The target is Gp225, with the sequence: MPTRSSIENSNSRLLISEILRKVSNAKTKKEKVDLLRKYNSTALRQLLIINFDDSIVSMLPEGDVPYTPNDAPVGTDHTRLEQEYRGLYRFFKGGQDTLPNMKRESMFVQLLEGLSAEEAELLCLCKDGKLSDKYKRITKTVVSEAFPSIEWGGRS

The starting binder is: SEAEEYAERARAMTDEELADAIGEHWFEMRGALKKGKPLPPEQLQLLKELVRRFGKNTELARML

The two are predicted to dock like this:
């Protein structure tokens, strides 16, 4: 279960979804790369790895996840992927494979319902490799150029 | 040494803290290990502590 020890005051940091919207809207590859580097974070890189690494195997069913989106205004009564990304490995093969499937699915739903609606949608897209359905023209080539230390493949 | 400091920090972690530290590095650590690349000292000591507490029963631990 994602844990938040306290609610921080209004946070000016962009949600990962807001960052990816900026990247998607940028007109050139160079601008996209520069934006990714500007907003570099472990959470951002993890989401991009999850979406773009063909060797990652989700332990969750493909397709829509039944959850109730959190309607709280951004920066208020929700958690963020930047606060919760450390638990994401449990949802992918090799992470915590002994976790019962029903508990893993329940944990994922709880995470989604805690996140802002936009970040919950983003995580669902990345789980299924469908980032480009909403965030156009963000490609593996762009990500590789922005973050050359990412090693693709071998995660299953 | 730096390695000894990281080992002490890992040993002092609760199980929850260790899981969070593993989750911080897992995606990048696993990629590096699968490609045969060395881990930074902090990541190596986290993985060694995972093996010490829980054995080599996970895929990540067996890669060590």
């Amino acid at each position: 279960m994602p844990t938040r020890s306290s609610i921080e005051n209004s946070n000016s940091r962009l949600l990962i979804s807001e960052i990816l919207r900026k990247v998607s809207n940028a007109k050139t590859k160079k601008e996209k790369v520069d934006l990714l580097r500007k907003y570099n974070s472990t959470a951002l890189r993890q989401l991009l790895i999850i979406n773009f690494d063909d060797s990652i195997v989700s332990m969750l069913p493909e397709g829509d996840v039944p959850y109730t989106p959190n309607d709280a205004p951004v920066g208020t009564d929700h958690t963020r992927l930047e606060q919760e990304y450390r638990g994401l490995y449990r949802f992918f093969k090799g992470g915590q494979d002994t976790l019962p499937n029903m508990k893993r699915e329940s944990m994922f739903v709880q995470l989604l319902e805690g996140l802002s609606a936009e970040e919950a949608e983003l995580l669902c897209l990345c789980k299924d490799g469908k980032l480009s359905d909403k965030y156009k023209r963000i490609t593996k080539t762009v990500v590789s150029e922005a973050f050359p230390s990412i090693e693709w493949g071998g995660r299953s | 040494s730096e390695a000894e400091e990281y080992a002490e920090r890992a040993r002092a972690m609760t199980d929850e803290e260790l899981a969070d530290a593993i989750g911080e590095h897992w995606f990048e650590m696993r990629g590096a290990l699968k490609k045969g690349k060395p881990l930074p000292p902090e990541q190596l000591q986290l993985l060694k502590e995972l093996v010490r507490r829980f054995g080599k029963n996970t895929e990540l631990a067996r890669m060590l």

Every structure and outcome here is a computed prediction, with no experiment to confirm it.

W26Y is expected to weaken the complex with the target. Trp26, on the binder's second helix, lies against Tyr89 and the Gly94–Gly95 loop of the target. Tyrosine hydrogen-bonds to the backbone of those glycines but no longer packs against Gly94, and the binder's Asp20 and Glu24 lose contacts nearby. The new bonds apparently do not cover those losses here, so the starting design remains the parent.

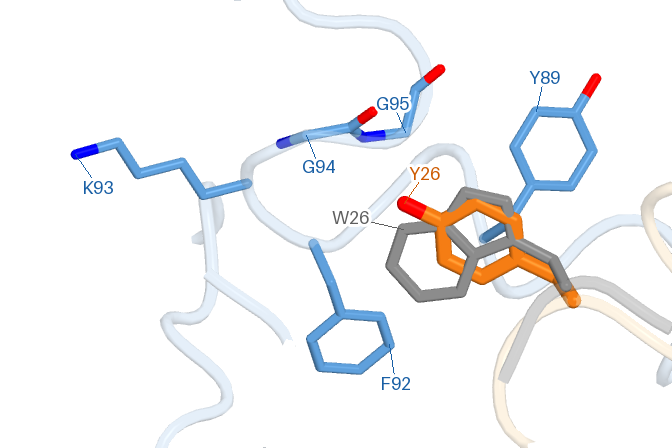
W26Y, with the old side chain in gray, the new one in orange and target residues, including Tyr89, Gly94 and Gly95, in blue. These views use one predicted model apiece and draw its polar contacts as dashes; the description keeps to bonds found in a majority of the models.

Swapping in I22V is predicted to give a weaker binder. Neither side chain at this second-helix position touches the target consistently, yet the binder's Glu24 stops packing against target Thr42. Removing a methyl group may change how the helix is supported, though the contacts offer no direct explanation.

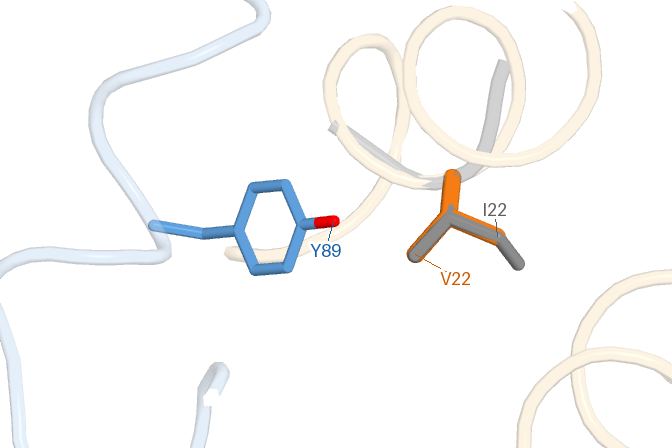
I22V beside target Tyr89.

The E24D mutant is modelled as less able to bind the target. The binder's Glu24 hydrogen-bonds to target Thr42 and Tyr85 and forms a salt bridge with Arg86. Aspartate keeps the links to Tyr85 and Arg86 but, being a methylene shorter, misses Thr42. Reach seems to matter here as well as charge.

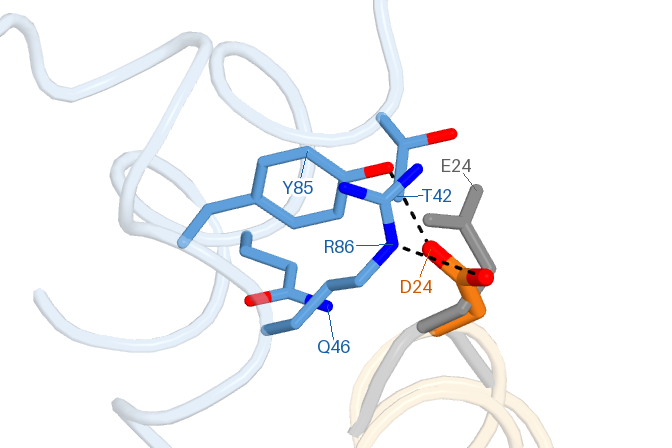
E24D with target Thr42, Gln46, Tyr85 and Arg86.

E24V/W26I is expected to weaken the complex severely, and the binder can no longer be placed on the target with confidence. Valine lacks the carboxylate that engages target Thr42, Tyr85 and Arg86, and isoleucine offers no flat ring to Tyr89 and the glycine loop. Either mutation could be responsible, or both.

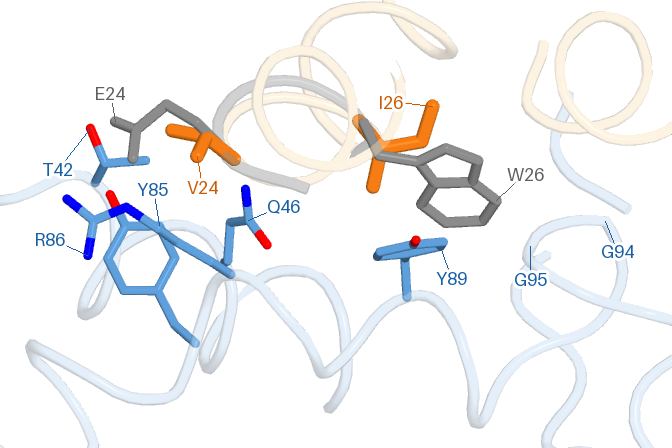
E24V/W26I with target Thr42, Tyr85, Arg86, Tyr89, Gly94 and Gly95.

Introducing F27I gives a far weaker binder in the prediction. Phe27 projects from the binder's second helix into a largely hydrophobic target pocket formed by Gln46, Ile49, Ile50, Ile56, Leu88, Tyr89 and Phe92. Of these, isoleucine reaches only Gln46 and Ile49, while also leaning on target Arg155. The binder's Trp26 leaves the glycine loop for target Ile56 and Phe92, as though moving into the vacancy. This suggests that the pocket needs the size and shape of the ring, beyond mere hydrophobicity.

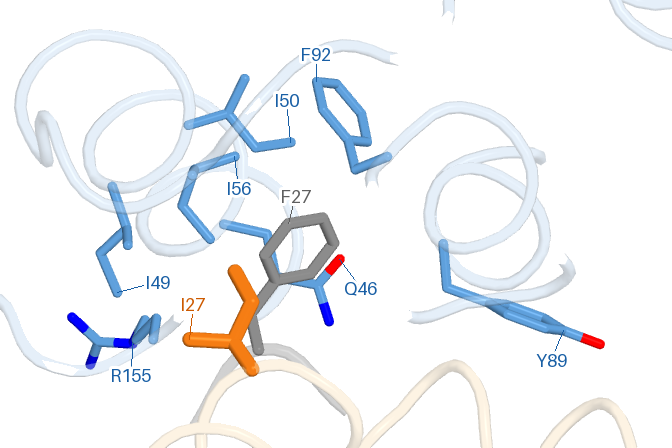
F27I among target Gln46, Ile49, Ile50, Ile56, Tyr89, Phe92 and Arg155.

The K37Y mutant is predicted to bind about as well as the parent, and it is not carried forward. Lys37, in the loop after the binder's second helix, rests against target Glu151 and forms a salt bridge with it. Tyrosine keeps only the packing, so either the charge pair adds little or the ring makes up for it.

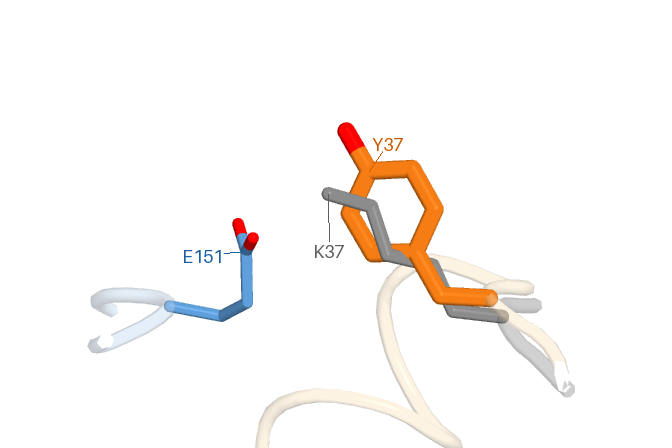
K37Y beside target Glu151.

G23E/R30D/E59T is expected to weaken the complex greatly, and no reliable binding mode emerges. In the parent, the Gly23 backbone hydrogen-bonds to target Gln46, Arg30 bonds to the backbone of target Lys93 and Arg155, and Glu59, on the fourth helix, touches target Gly94. Glutamate may crowd the close approach at position 23, and aspartate cannot donate hydrogen bonds as arginine does, but the effects cannot be separated.

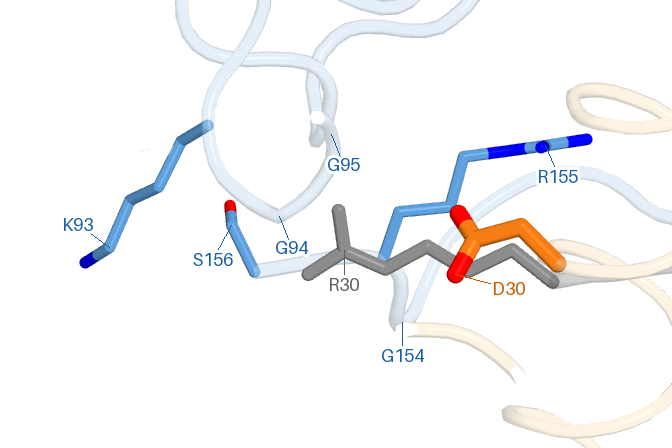
R30D with target Lys93, Gly94, Gly95, Gly154, Arg155 and Ser156.

Swapping in T14S/W26Y/K34H is predicted to give a stronger binder, which becomes the parent. Binder position 14 lies in a loop and has no lasting target contact. Tyr26 again bonds to the backbone of target Gly94 and Gly95, while His34, late in the second helix, covers target Gly153 as well as the Gly154 that lysine touched. Elsewhere in the binder, Glu28 now packs against target Arg45, Arg30 exchanges its bond to target Lys93 for one to Gly154, and Glu24 lets go of target Thr42. Since W26Y alone is unfavorable, the gain presumably needs at least one of its companions. A histidine ring lying on exposed glycine backbone is a plausible contributor, though it is never tested alone.

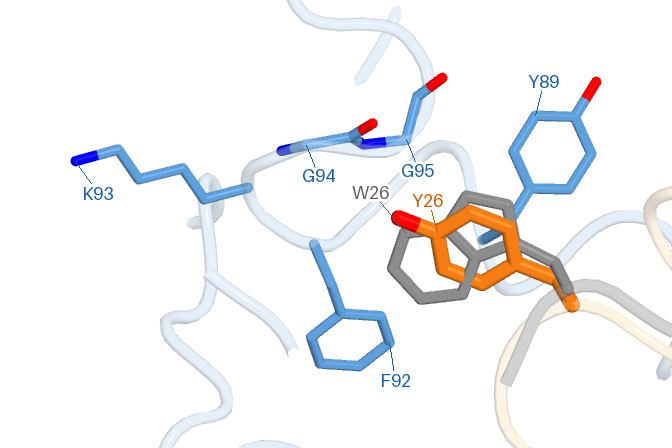
W26Y with target Tyr89, Phe92, Lys93, Gly94 and Gly95.

The D20E/R30K mutant is computed to be less able to bind. At binder position 20, either acid only grazes target Arg86. Lys30 still lies along target Arg155 but bonds to its backbone, where arginine bonded to that of Gly154. The broad guanidinium group may suit this run of backbone carbonyls better than an amine does, although D20E could share the cost.

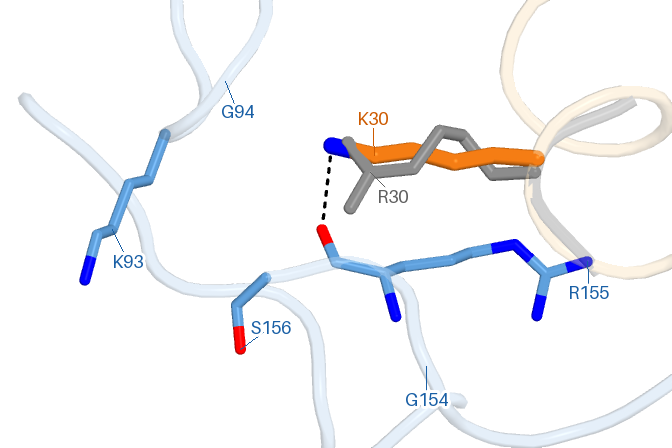
R30K with target Lys93, Gly94, Gly154, Arg155 and Ser156.

Y26H/K35R/M63Q is expected to weaken the complex. The binder's His26 keeps target Tyr89 but loses the glycine loop, and Gln63, on the fourth helix, gives up methionine's faint contact with target Gly154. Where Lys35 simply rested on target Glu151, arginine adds a salt bridge and bonds to the backbone from Glu151 to Gly153, though it also approaches the positive Arg155. Meanwhile the binder's Phe27 loses target Leu88 and Phe92. The added polar contacts seem not to repay poorer seating of the central rings.

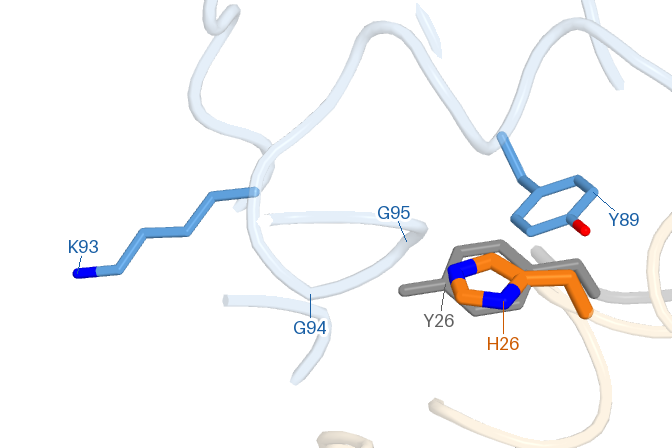
Y26H with target Tyr89, Lys93, Gly94 and Gly95.

Introducing E24M/K37Q is predicted to leave a weaker binder. Met24 still packs against target Tyr85 and Arg86, and its backbone bonds to Gln46, but the hydrogen bond to Tyr85 and the salt bridge to Arg86 are gone. Gln37 likewise touches target Glu151 without pairing charges. Because K37Y loses that same salt bridge at little cost, position 24 is the likelier cause.

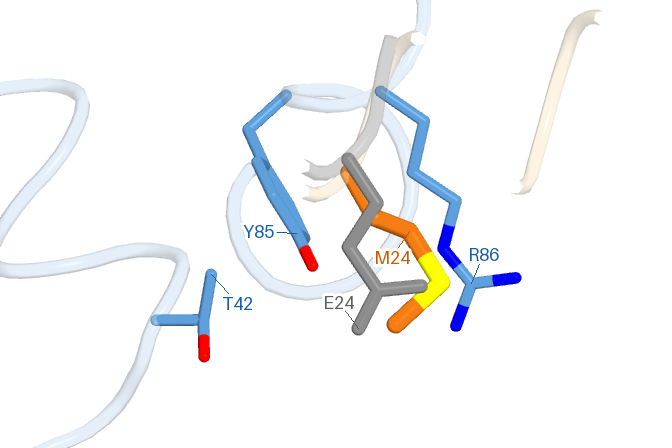
E24M with target Thr42, Tyr85 and Arg86.

The A19L/Y26E/G31Y mutant is modelled as far less able to bind, with no dependable placement on the target. In the parent's second helix, Ala19 just brushes target Tyr89, and Gly31 skims target Glu151, Gly153 and Arg155. Larger side chains may not fit at these positions, and Y26E also removes the ring that lies on Tyr89 and the glycine loop. Any of these could contribute.

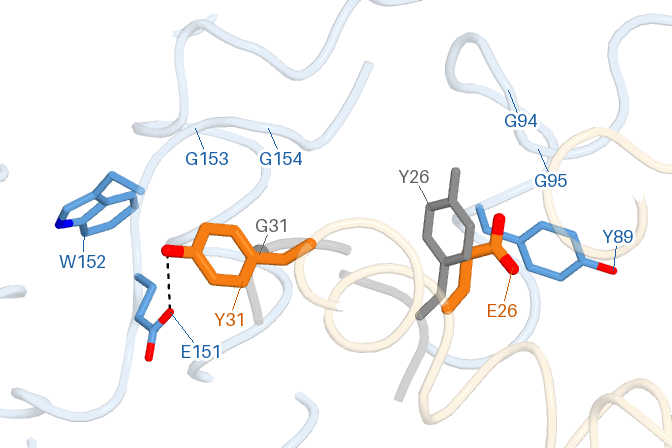
Y26E/G31Y with target Tyr89, Gly94, Gly95 and Glu151 through Gly154.

F54Y is expected to strengthen the complex, and this mutant becomes the parent. Position 54 is on the binder's third helix, and neither ring makes a persistent target contact. The differences appear on the second helix: Glu24 regains its hydrogen bond to target Thr42 while ceasing to pack against Arg86, and Tyr26 settles onto target Gly94. The added hydroxyl probably acts indirectly, perhaps by adjusting how the binding helix is presented.

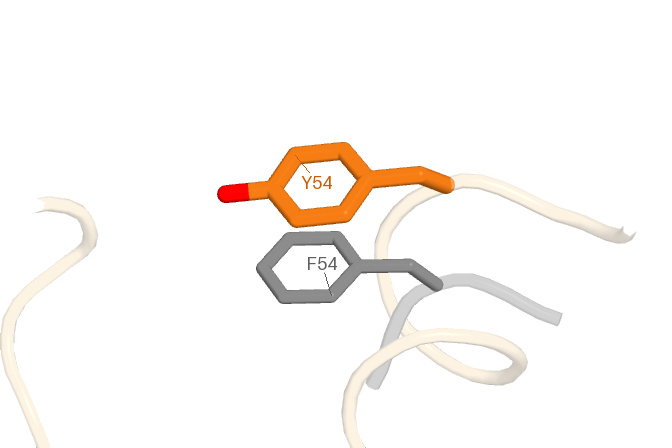
F54Y, with no target residue near enough to be drawn.

Swapping in E24D/Y26E is predicted to give a much weaker binder, whose position on the target is uncertain. It shortens the acid that reaches target Thr42, a change already unfavorable alone. It also replaces the ring against target Tyr89, Gly94 and Gly95 with a carboxylate, probably a poor match for an aromatic face and backbone carbonyls.

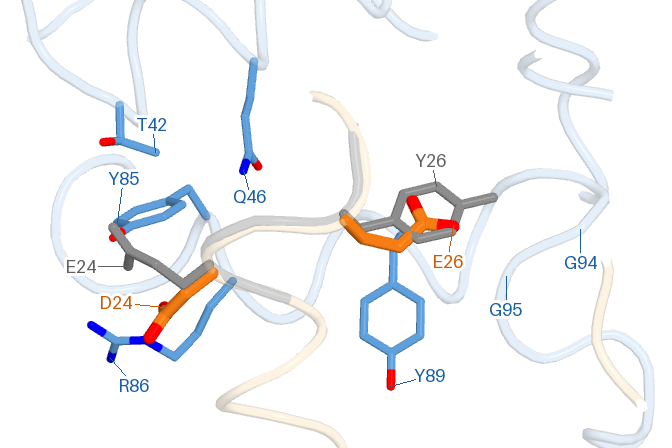
E24D/Y26E with target Thr42, Tyr85, Arg86, Tyr89, Gly94 and Gly95.

The Y26W/F27D/K37E mutant is computed to be far less able to bind, and it yields no trustworthy model of the complex. Tryptophan at binder position 26 is accommodated in the starting design, so suspicion falls mainly on the other mutations. Asp27 would bury a charge in the target's hydrophobic pocket, and Glu37 would face target Glu151 with a like charge.

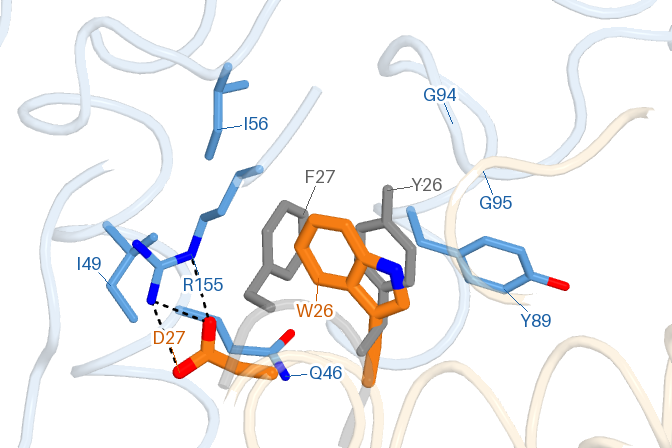
Y26W/F27D with target Gln46, Ile49, Ile56, Tyr89, Gly94 and Gly95.

F27M/H34Q is expected to weaken the complex sharply, leaving the new contacts too uncertain to read. Flexible methionine may fill the target pocket less well than phenylalanine, and glutamine removes the ring that lies on target Gly153 and Gly154. The result with F27I points toward position 27, but H34Q may add to the loss.

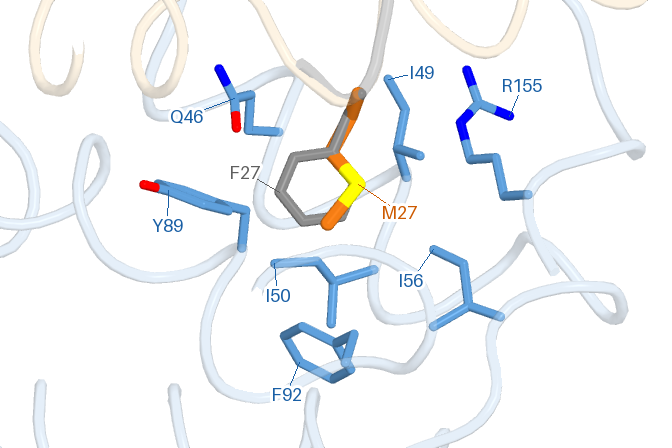
F27M among target Gln46, Ile49, Ile50, Ile56, Tyr89, Phe92 and Arg155.

Introducing L18F/E59R is predicted to give a stronger binder, and both mutations are kept. Position 18, on the binder's second helix, has no consistent target contact before or after. Arg59 keeps glutamate's contact with target Gly94 and also reaches Ser156, packing against it and bonding to its backbone, despite the nearby positive charge of target Lys93. The binder's Arg30 gains a bond to the Ser156 backbone too. A better hold on the end of the target chain is a reasonable explanation, although Phe18 may help from within the binder.

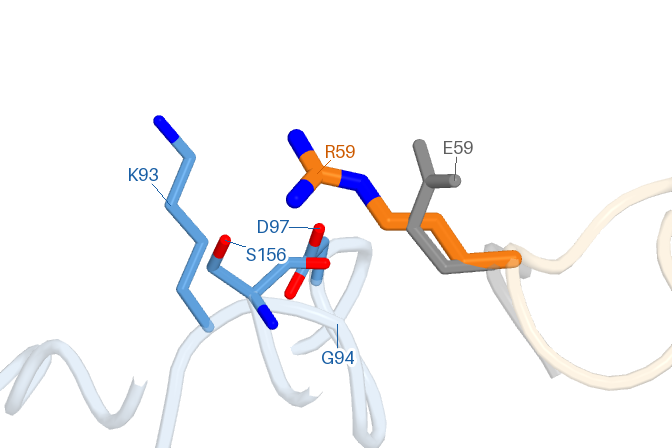
E59R with target Lys93, Gly94, Asp97 and Ser156.

This last mutant is the best design overall. It carries T14S/L18F/W26Y/K34H/F54Y/E59R, has a confidently modelled interface, and is predicted to bind far better than the starting design.

Its sequence is: SEAEEYAERARAMSDEEFADAIGEHYFEMRGALHKGKPLPPEQLQLLKELVRRYGKNTRLARML

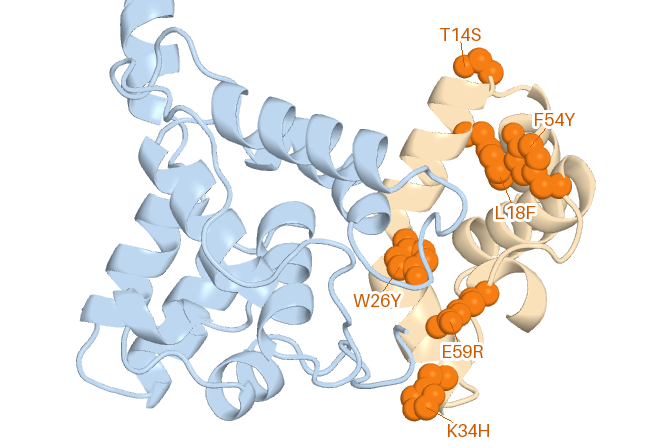
The whole final complex, with the target in pale blue, the binder in pale orange and the side chains that differ from the start as orange spheres.

Against Gp225, the predictions favor a binder whose second helix places Phe27 in the hydrophobic pocket around target Ile49, Ile50, Ile56, Leu88, Tyr89 and Phe92. Beside it, position 26 is best served by a large aromatic ring against target Tyr89 and the Gly94–Gly95 loop. The best design has tyrosine there, although tryptophan is preferred in the starting background. Position 24 favors glutamate, with the charge to pair with target Arg86 and the length to reach Thr42 as well as Tyr85.

Around this center, the favored design holds the target's Gly153–Ser156 stretch with Arg30, His34 and Arg59, and pairs Glu28 with target Arg45, though none of these is tested in isolation. Position 37 tolerates tyrosine in place of lysine, and residues with little or no target contact still count, with isoleucine preferred to valine at 22 and tyrosine to phenylalanine at 54. The predictions argue against giving up the ring at 27 and against shortening the acid at 24. On the less direct evidence of combined mutations, they also disfavor a neutral residue at 24, acids at 26, 27 or 30, and bulky replacements for Gly23 and Gly31, where the binder's helix runs close to the target.